# Mutations in a nanobody designed against an ester cyclase

The target is an ester cyclase from a Dehalococcoidia bacterium: MDIREIAEKWMQADEIAFQYGDFHGLEEIESPDIIFHMLPAPDIVGFEAHKQYIVNGRKSITDLKQEMEYLTGDGNVCALSFKEQVTLNVDNPRNQISAGSPFHVNALFVLRCQNEKVVEIWMNHSFSTN

The starting nanobody, numbered sequentially along its chain: QVQLVESGGGLVQAGGSLRLSCAASGISLSEHNNGWYRQAPGKERELVAGILGRRTRTYYADSVKGRFTISRDNAKNTVYLQMNSLKPEDTAVYYCAAHEHEEEQKNYWGQGTQVTVSS

All structures and binding effects described here are computed predictions, and none has been measured.

Mutant 1. N33→Q + G35→Y + Y59→F + H99→K changes all three CDRs of the starting design, the first baseline. N33 hydrogen-bonds to target Q19 and, like H99, lies against target Y20, which G35 only grazes. Y59 covers target Q12 and I16. The modelled interaction gets much weaker, and the baseline stays. No reliable pose emerges, so the cause is uncertain, but three mutations neighbor target Y20 and may crowd it.

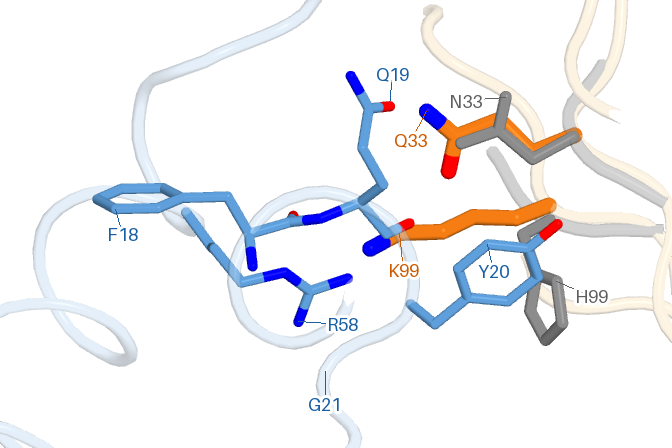
N33→Q and H99→K overlaid on the baseline pose near target Q19 and Y20, with old side chains gray, new ones orange and target residues blue. In every panel, a dashed line is a polar contact in that particular model; some don't hold up in repeat predictions, and the text doesn't count them.

Mutant 2. The mutations are N34→D + R54→A + H101→I + E102→S. The backbone of N34 bonds to target Y20, and R54 in CDR2 sits near the like-charged target K65. In CDR3, H101 contacts target Q19 and T62, while E102 skims T62. The predicted interaction strengthens, making this the baseline. D34 keeps the backbone bond, A54 has no steady partner, and S102 remains peripheral. I101 reaches target F18, Q19, I61, T62 and L64, and its backbone bonds to target R58. Better hydrophobic packing and relief of charge repulsion are both plausible contributors.

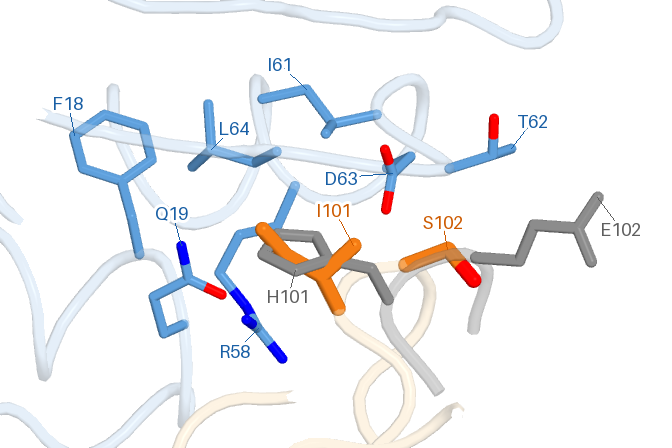
H101→I and E102→S beside target F18, Q19, R58 and I61 through L64.

Mutant 3. G50→E + S102→T alters two residues with little contact: G50 in CDR2 brushes target Y20, and S102 brushes target R58 and I61. A much weaker modelled interaction follows, and both mutations are dropped. The binder cannot be placed with confidence. Glycine may leave room that target Y20 needs and a charged glutamate would fill, although the threonine could also contribute.

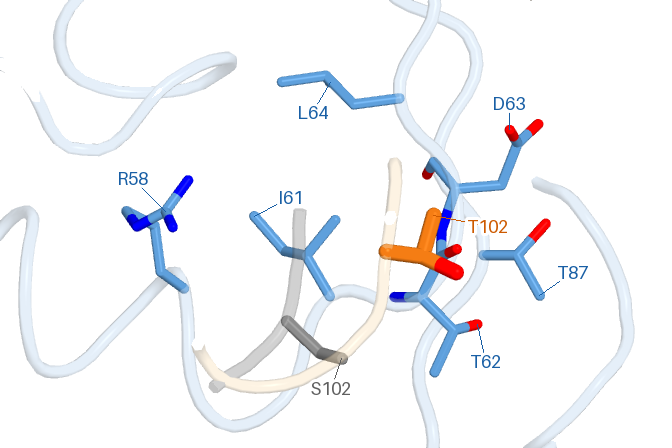
S102→T overlaid on the baseline pose near target R58, I61 and T62.

Mutant 4. In N33→F + Y59→V + I101→V + S102→D, the first three positions are substantial contacts. N33 bonds to target Q19, Y59 rests on target Q12 and I16, and I101 lies among target F18, I61 and L64. S102 is marginal. The baseline is retained, as the predicted interaction weakens sharply and no dependable pose remains. Phenylalanine cannot make the side-chain hydrogen bonds of asparagine, and both valines offer less surface, so several losses may add up.

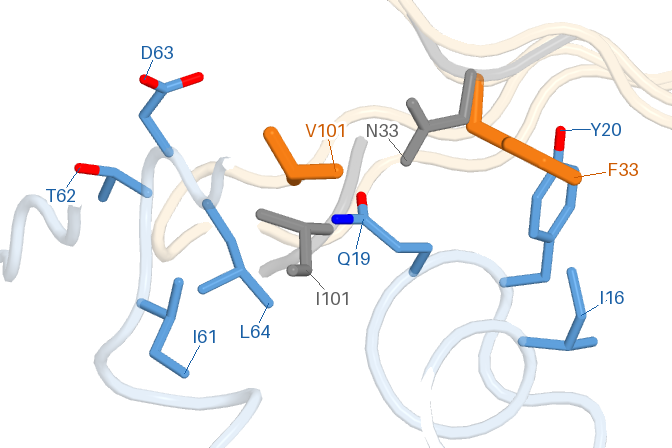
I101→V and N33→F overlaid on the baseline pose, with target Q19, Y20, I61 and L64.

Mutant 5. G50→D + S102→E places acids at the light contacts with target Y20 and with target R58 and I61, respectively. The modelled interaction is far weaker, and neither is kept. Again the pose is uncertain. Since the starting design accommodates glutamate at 102, suspicion falls mainly on position 50, where two different acids have now accompanied a large loss.

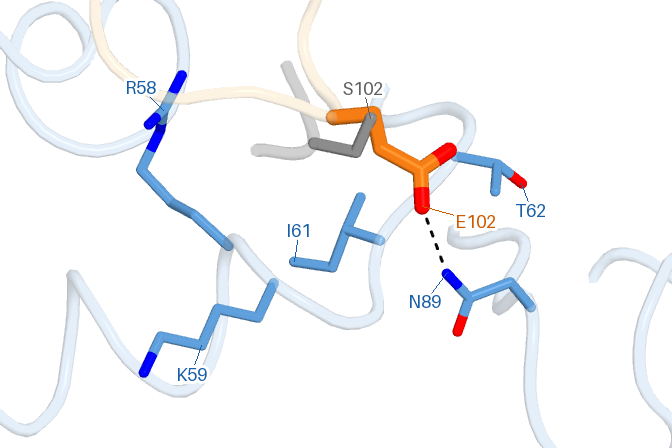
S102→E near target R58, K59, I61 and T62.

Mutant 6. G35→L + R55→K enlarges the CDR1 glycine beside target Y20 and replaces a CDR2 arginine that leans on target K65 and forms a salt bridge with target E67. This greatly weakens the predicted interaction, leaving the baseline in place. There is no trustworthy pose to inspect. Lysine preserves the positive charge, so the added bulk at 35 is the likelier problem.

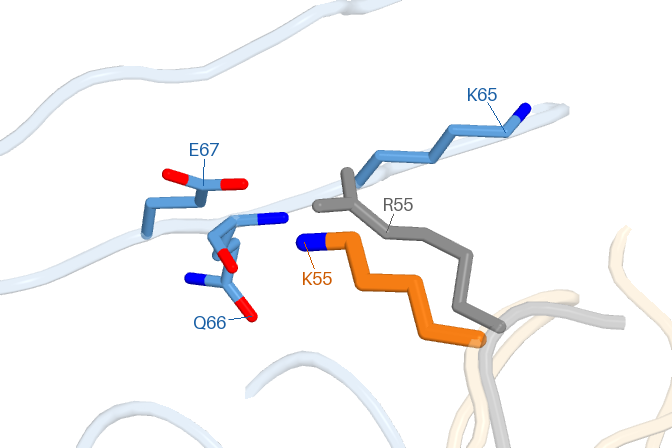
R55→K overlaid on the baseline pose beside target K65, Q66 and E67.

Mutant 7. R55→Y + R57→K replaces two CDR2 arginines. R55 pairs with target E67, while R57 pairs with target E15 and bonds to the backbone of target Q66. The modelled interaction gets stronger, and both mutations enter the baseline. Y55 gives up the salt bridge but stays against target K65 and now bonds to the Q66 backbone. K57 keeps the E15 salt bridge. Binder Y59 gains contact with target E15 and Y20, and framework E44 bonds to target H24, though L52 loses touch with E15. The slimmer lysine may let Y59 settle closer to the helix.

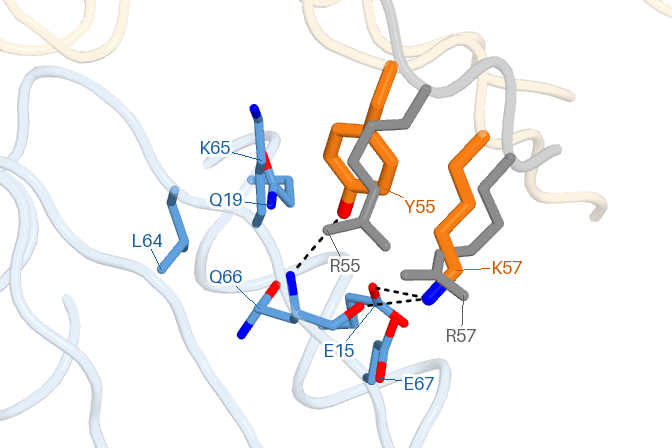
R55→Y and R57→K with target E15, K65, Q66 and E67.

Mutant 8. G35→L + S102→A changes the residue next to target Y20 and one that just reaches target I61 and N89. The result is a far weaker predicted interaction without a credible pose, so the baseline holds. All three mutants that enlarge G35 have lost heavily, suggesting a tight space. Every replacement of S102 has done so too, however, and neither position is tested alone.

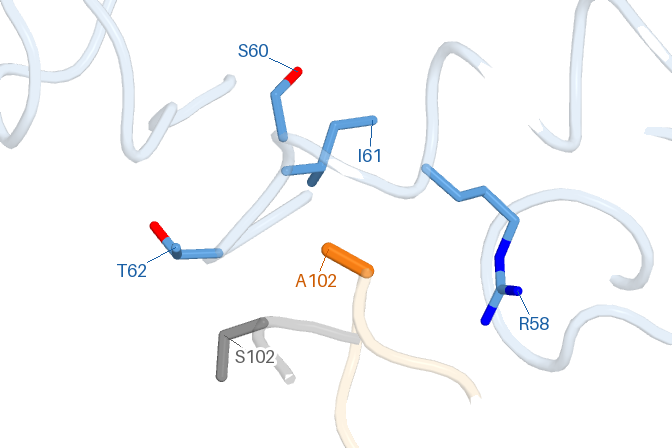
S102→A overlaid on the baseline pose near target R58, S60, I61 and T62.

Mutant 9. Y55→D + H99→I removes a tyrosine that contacts target K65 and Q66 and a CDR3 histidine that rests against target Y20. The pair yields a stronger modelled interaction and becomes the baseline. D55 hardly reaches its former partners, I99 stays against Y20, and binder I101 adds packing with target R58. Isoleucine may suit the aromatic ring better than the more polar histidine, and aspartate may benefit from the nearby charge of K65. Their shares cannot be separated, but close contact at 55 appears dispensable.

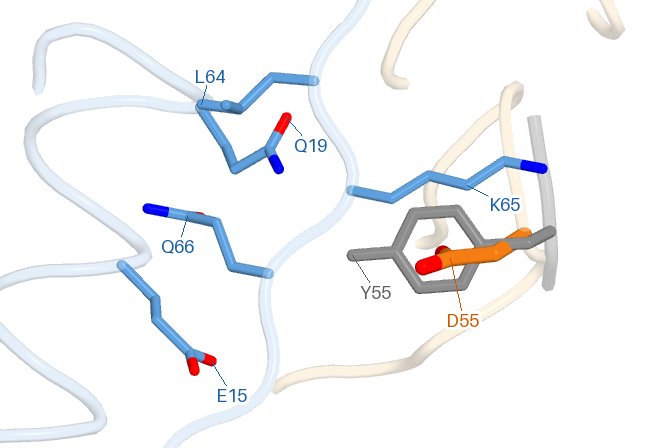
Y55→D near target L64, K65 and Q66.

Mutant 10. D34→Y + K57→Y puts aromatic rings where D34 makes a backbone bond to target Y20 and K57 makes a salt bridge to target E15. The predicted interaction becomes much weaker, and the mutant is set aside. Y34 keeps the backbone bond, but Y57 merely lies against E15. Binder Y59 loses its hydrogen bond and packing with E15, and A54 loses a contact with target K65. Removing the positive partner of E15 is the likeliest cause, though bulk at 34 is not excluded.

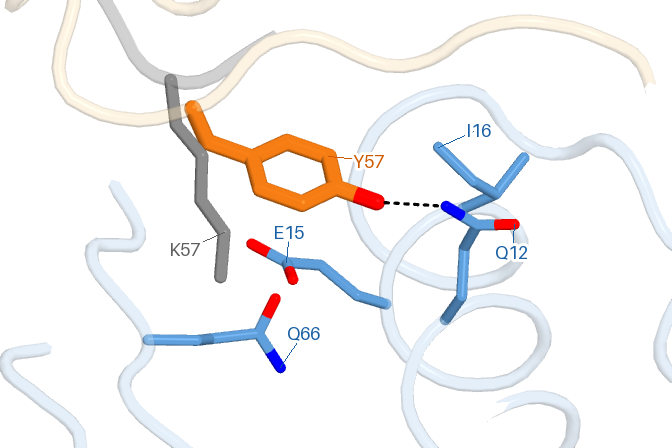
K57→Y among target Q12, E15, I16 and Q66.

Mutant 11. I101→Y alone replaces a residue that, in the current baseline, contacts target R58 and I61 and bonds to R58 through its backbone. The modelled interaction is essentially unchanged, and isoleucine stays. Y101 preserves that bond, spreads over target Q19 and I61 through L64, and hydrogen-bonds to Q19 and the L64 backbone. The site evidently has room for a ring. The extra contacts may only repay the cost of burying a hydroxyl group.

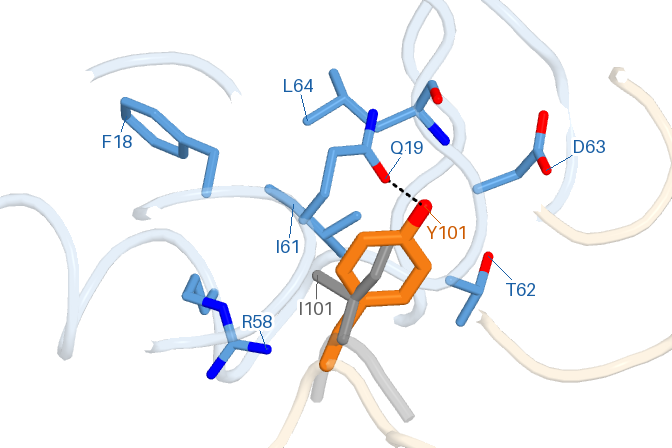
I101→Y with target F18, Q19, R58 and I61 through L64.

Mutant 12. L52→I + D55→N + E103→D + Q105→K spans CDR2 and CDR3. L52 lies against target Q19 and Y20, D55 grazes target K65 and Q66, E103 contacts target K59, and Q105 has no steady partner. Little changes in the predicted interaction, so the baseline continues. I52 adds contact with target E15, D103 forms a salt bridge with target R58, and N55 and K105 contribute little contact. Binder K57 and I101 gain contacts, but Y59 loses its hold on target E15 and Y20. The gains and losses may cancel.

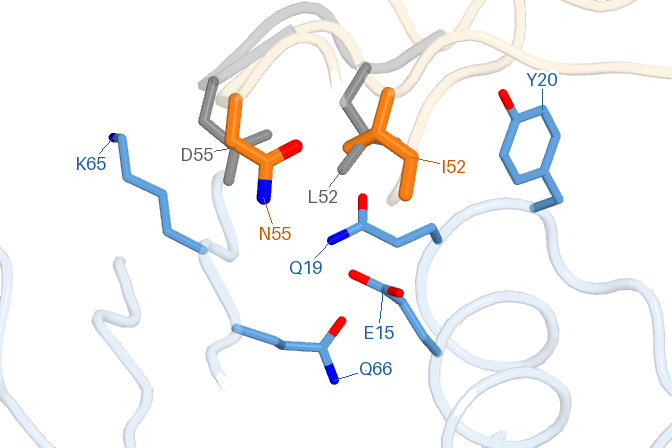
L52→I and D55→N near target E15, Q19, Y20, K65 and Q66.

Mutant 13. D34→G + Y59→L trims the residue whose backbone bonds to target Y20 and replaces a tyrosine that covers target Q12, E15, I16 and Y20 and hydrogen-bonds to E15. The modelled interaction holds about level, and the mutations are not adopted. G34 retains the backbone bond, which needs no side chain. L59 touches the same four residues without the hydrogen bond, suggesting that packing matters more than the hydroxyl. New contacts from binder Y37 to target Y20 and binder E46 to target H24 may compensate, while N33 loses its bond to the target Q19 backbone.

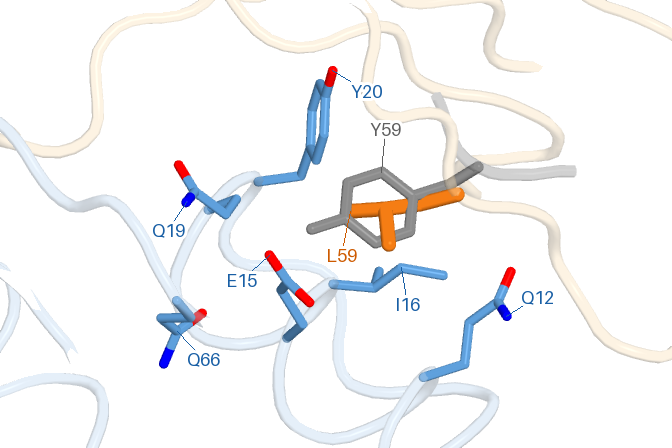
Y59→L against target Q12, E15, I16 and Y20.

Mutant 14. Y59→S changes only that tyrosine, with its broad contact along the target helix. The predicted interaction weakens greatly, and Y59 is kept. Serine makes just a glancing contact with target I16. It has a hydroxyl but lacks the reach and nonpolar surface of tyrosine or leucine, which supports a need for hydrophobic bulk here.

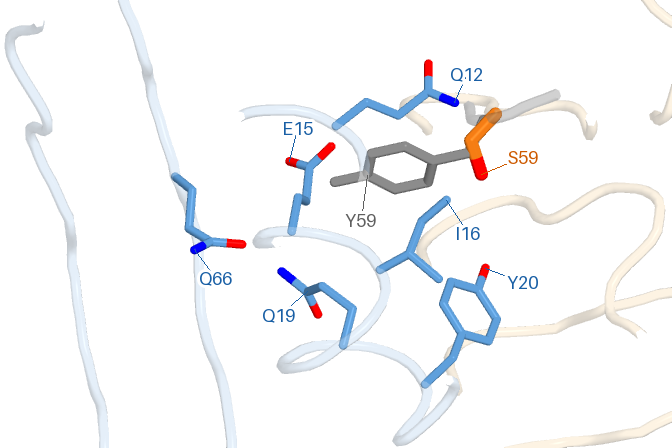
Y59→S facing target Q12, E15, I16 and Y20.

Mutant 15. The set is L52→M + D55→E + Y59→F + E103→A. Beforehand, L52 contacts target Q19 and Y20, D55 skims target K65 and Q66, Y59 covers the helix and bonds to target E15, and E103 touches target K59. The modelled interaction ends up about the same, with no change of baseline. M52 extends to E15 and E55 to K65, while F59 loses E15 but still covers target Q12, I16 and Y20. A103 meets target R58 and forms a backbone-to-backbone bond with it. Position 52 seems to accept varied hydrophobic residues, and the tolerance of phenylalanine at 59 suggests that other mutations caused the loss in mutant 1.

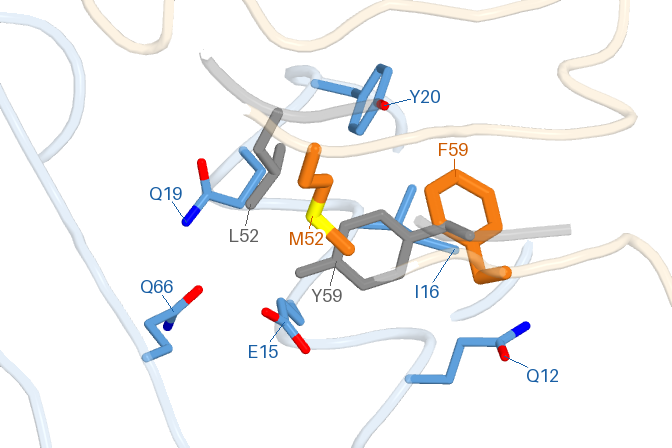
Y59→F and L52→M along target Q12, E15, I16, Q19 and Y20.

Mutant 16. I101→G removes the side chain that rests against target R58 and I61. On its own, it makes the predicted interaction much weaker, so the baseline keeps isoleucine. G101 scarcely contacts either residue, and the backbone bond to R58 is gone. With tyrosine tolerated here, the inference is that a sizeable side chain fills the site and steadies CDR3.

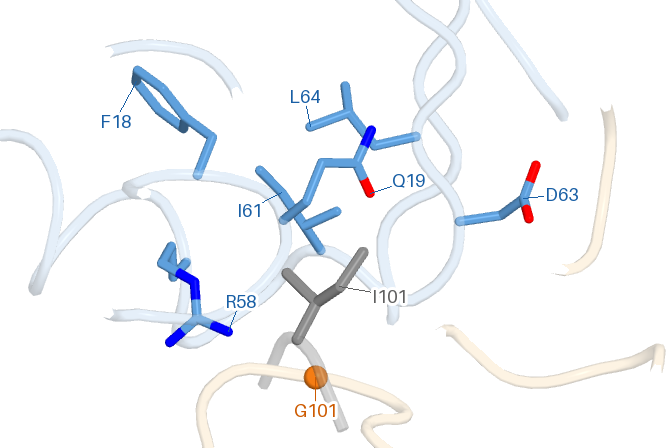
I101→G near target F18, R58, I61 and L64.

Mutant 17. E100→S shortens a CDR3 residue that only brushes target R58. The modelled interaction gets stronger, and the mutation is carried forward. The S100 backbone now bonds to R58. Binder I101 trades packing with R58 for target T62 and L64, and binder E103 gains target V55. Because the new bond comes from the backbone, the benefit is probably indirect, with the smaller residue letting the loop seat better.

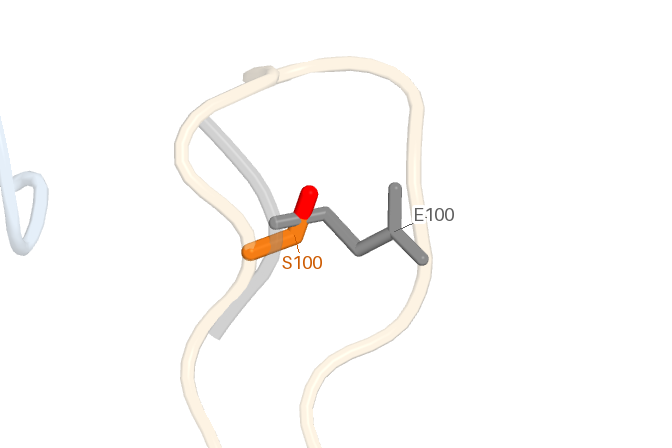
E100→S, with no target residue near enough to be drawn.

Mutant 17 is the best design overall, with a confidently modelled interface and a much stronger predicted interaction than the start. It carries N34→D + R54→A + R55→D + R57→K + H99→I + E100→S + H101→I + E102→S.

Its sequence is: QVQLVESGGGLVQAGGSLRLSCAASGISLSEHNDGWYRQAPGKERELVAGILGADTKTYYADSVKGRFTISRDNAKNTVYLQMNSLKPEDTAVYYCAAISISEEQKNYWGQGTQVTVSS

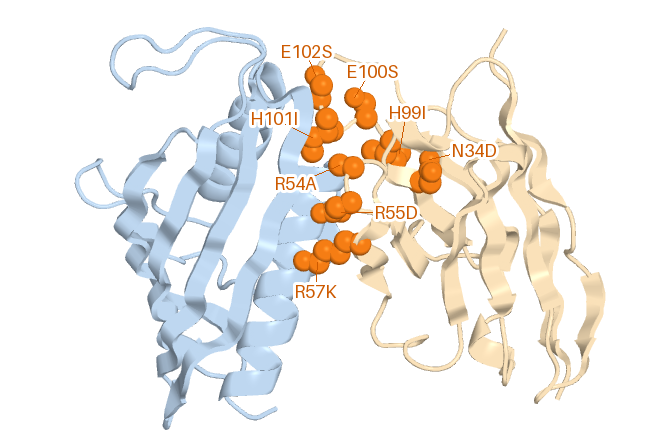
The final complex, with the target pale blue, the binder pale orange and side chains that differ from the start as orange spheres.

The predictions favor a binder that encloses target Y20 and covers the helix from Q12 to Q19. Binder L47, L52, Y59 and I99 supply nonpolar surface, the backbones of D34 and I51 bond to Y20, and N33 bonds to Q19. Position 59 needs bulk: tyrosine serves, and leucine and phenylalanine are tolerated alongside other mutations. A positive residue at 57 complements target E15, and framework D62 pairs with target K9.

In CDR3, the predictions favor a large, mostly hydrophobic residue at 101, isoleucine or tyrosine, against target I61, T62 and L64. Serine is preferred to glutamate at 100. Backbone bonds from 100, 101 and 103 hold target R58, which also forms a salt bridge with binder E103. Positions 34, 52, 55 and 103 tolerate some variety.

The clearest things to avoid are very small residues at 59 and 101, each tested alone. Combined mutations also argue, less firmly, against enlarging G35, putting acids at G50, replacing N33 or S102, and removing the positive charge at 57.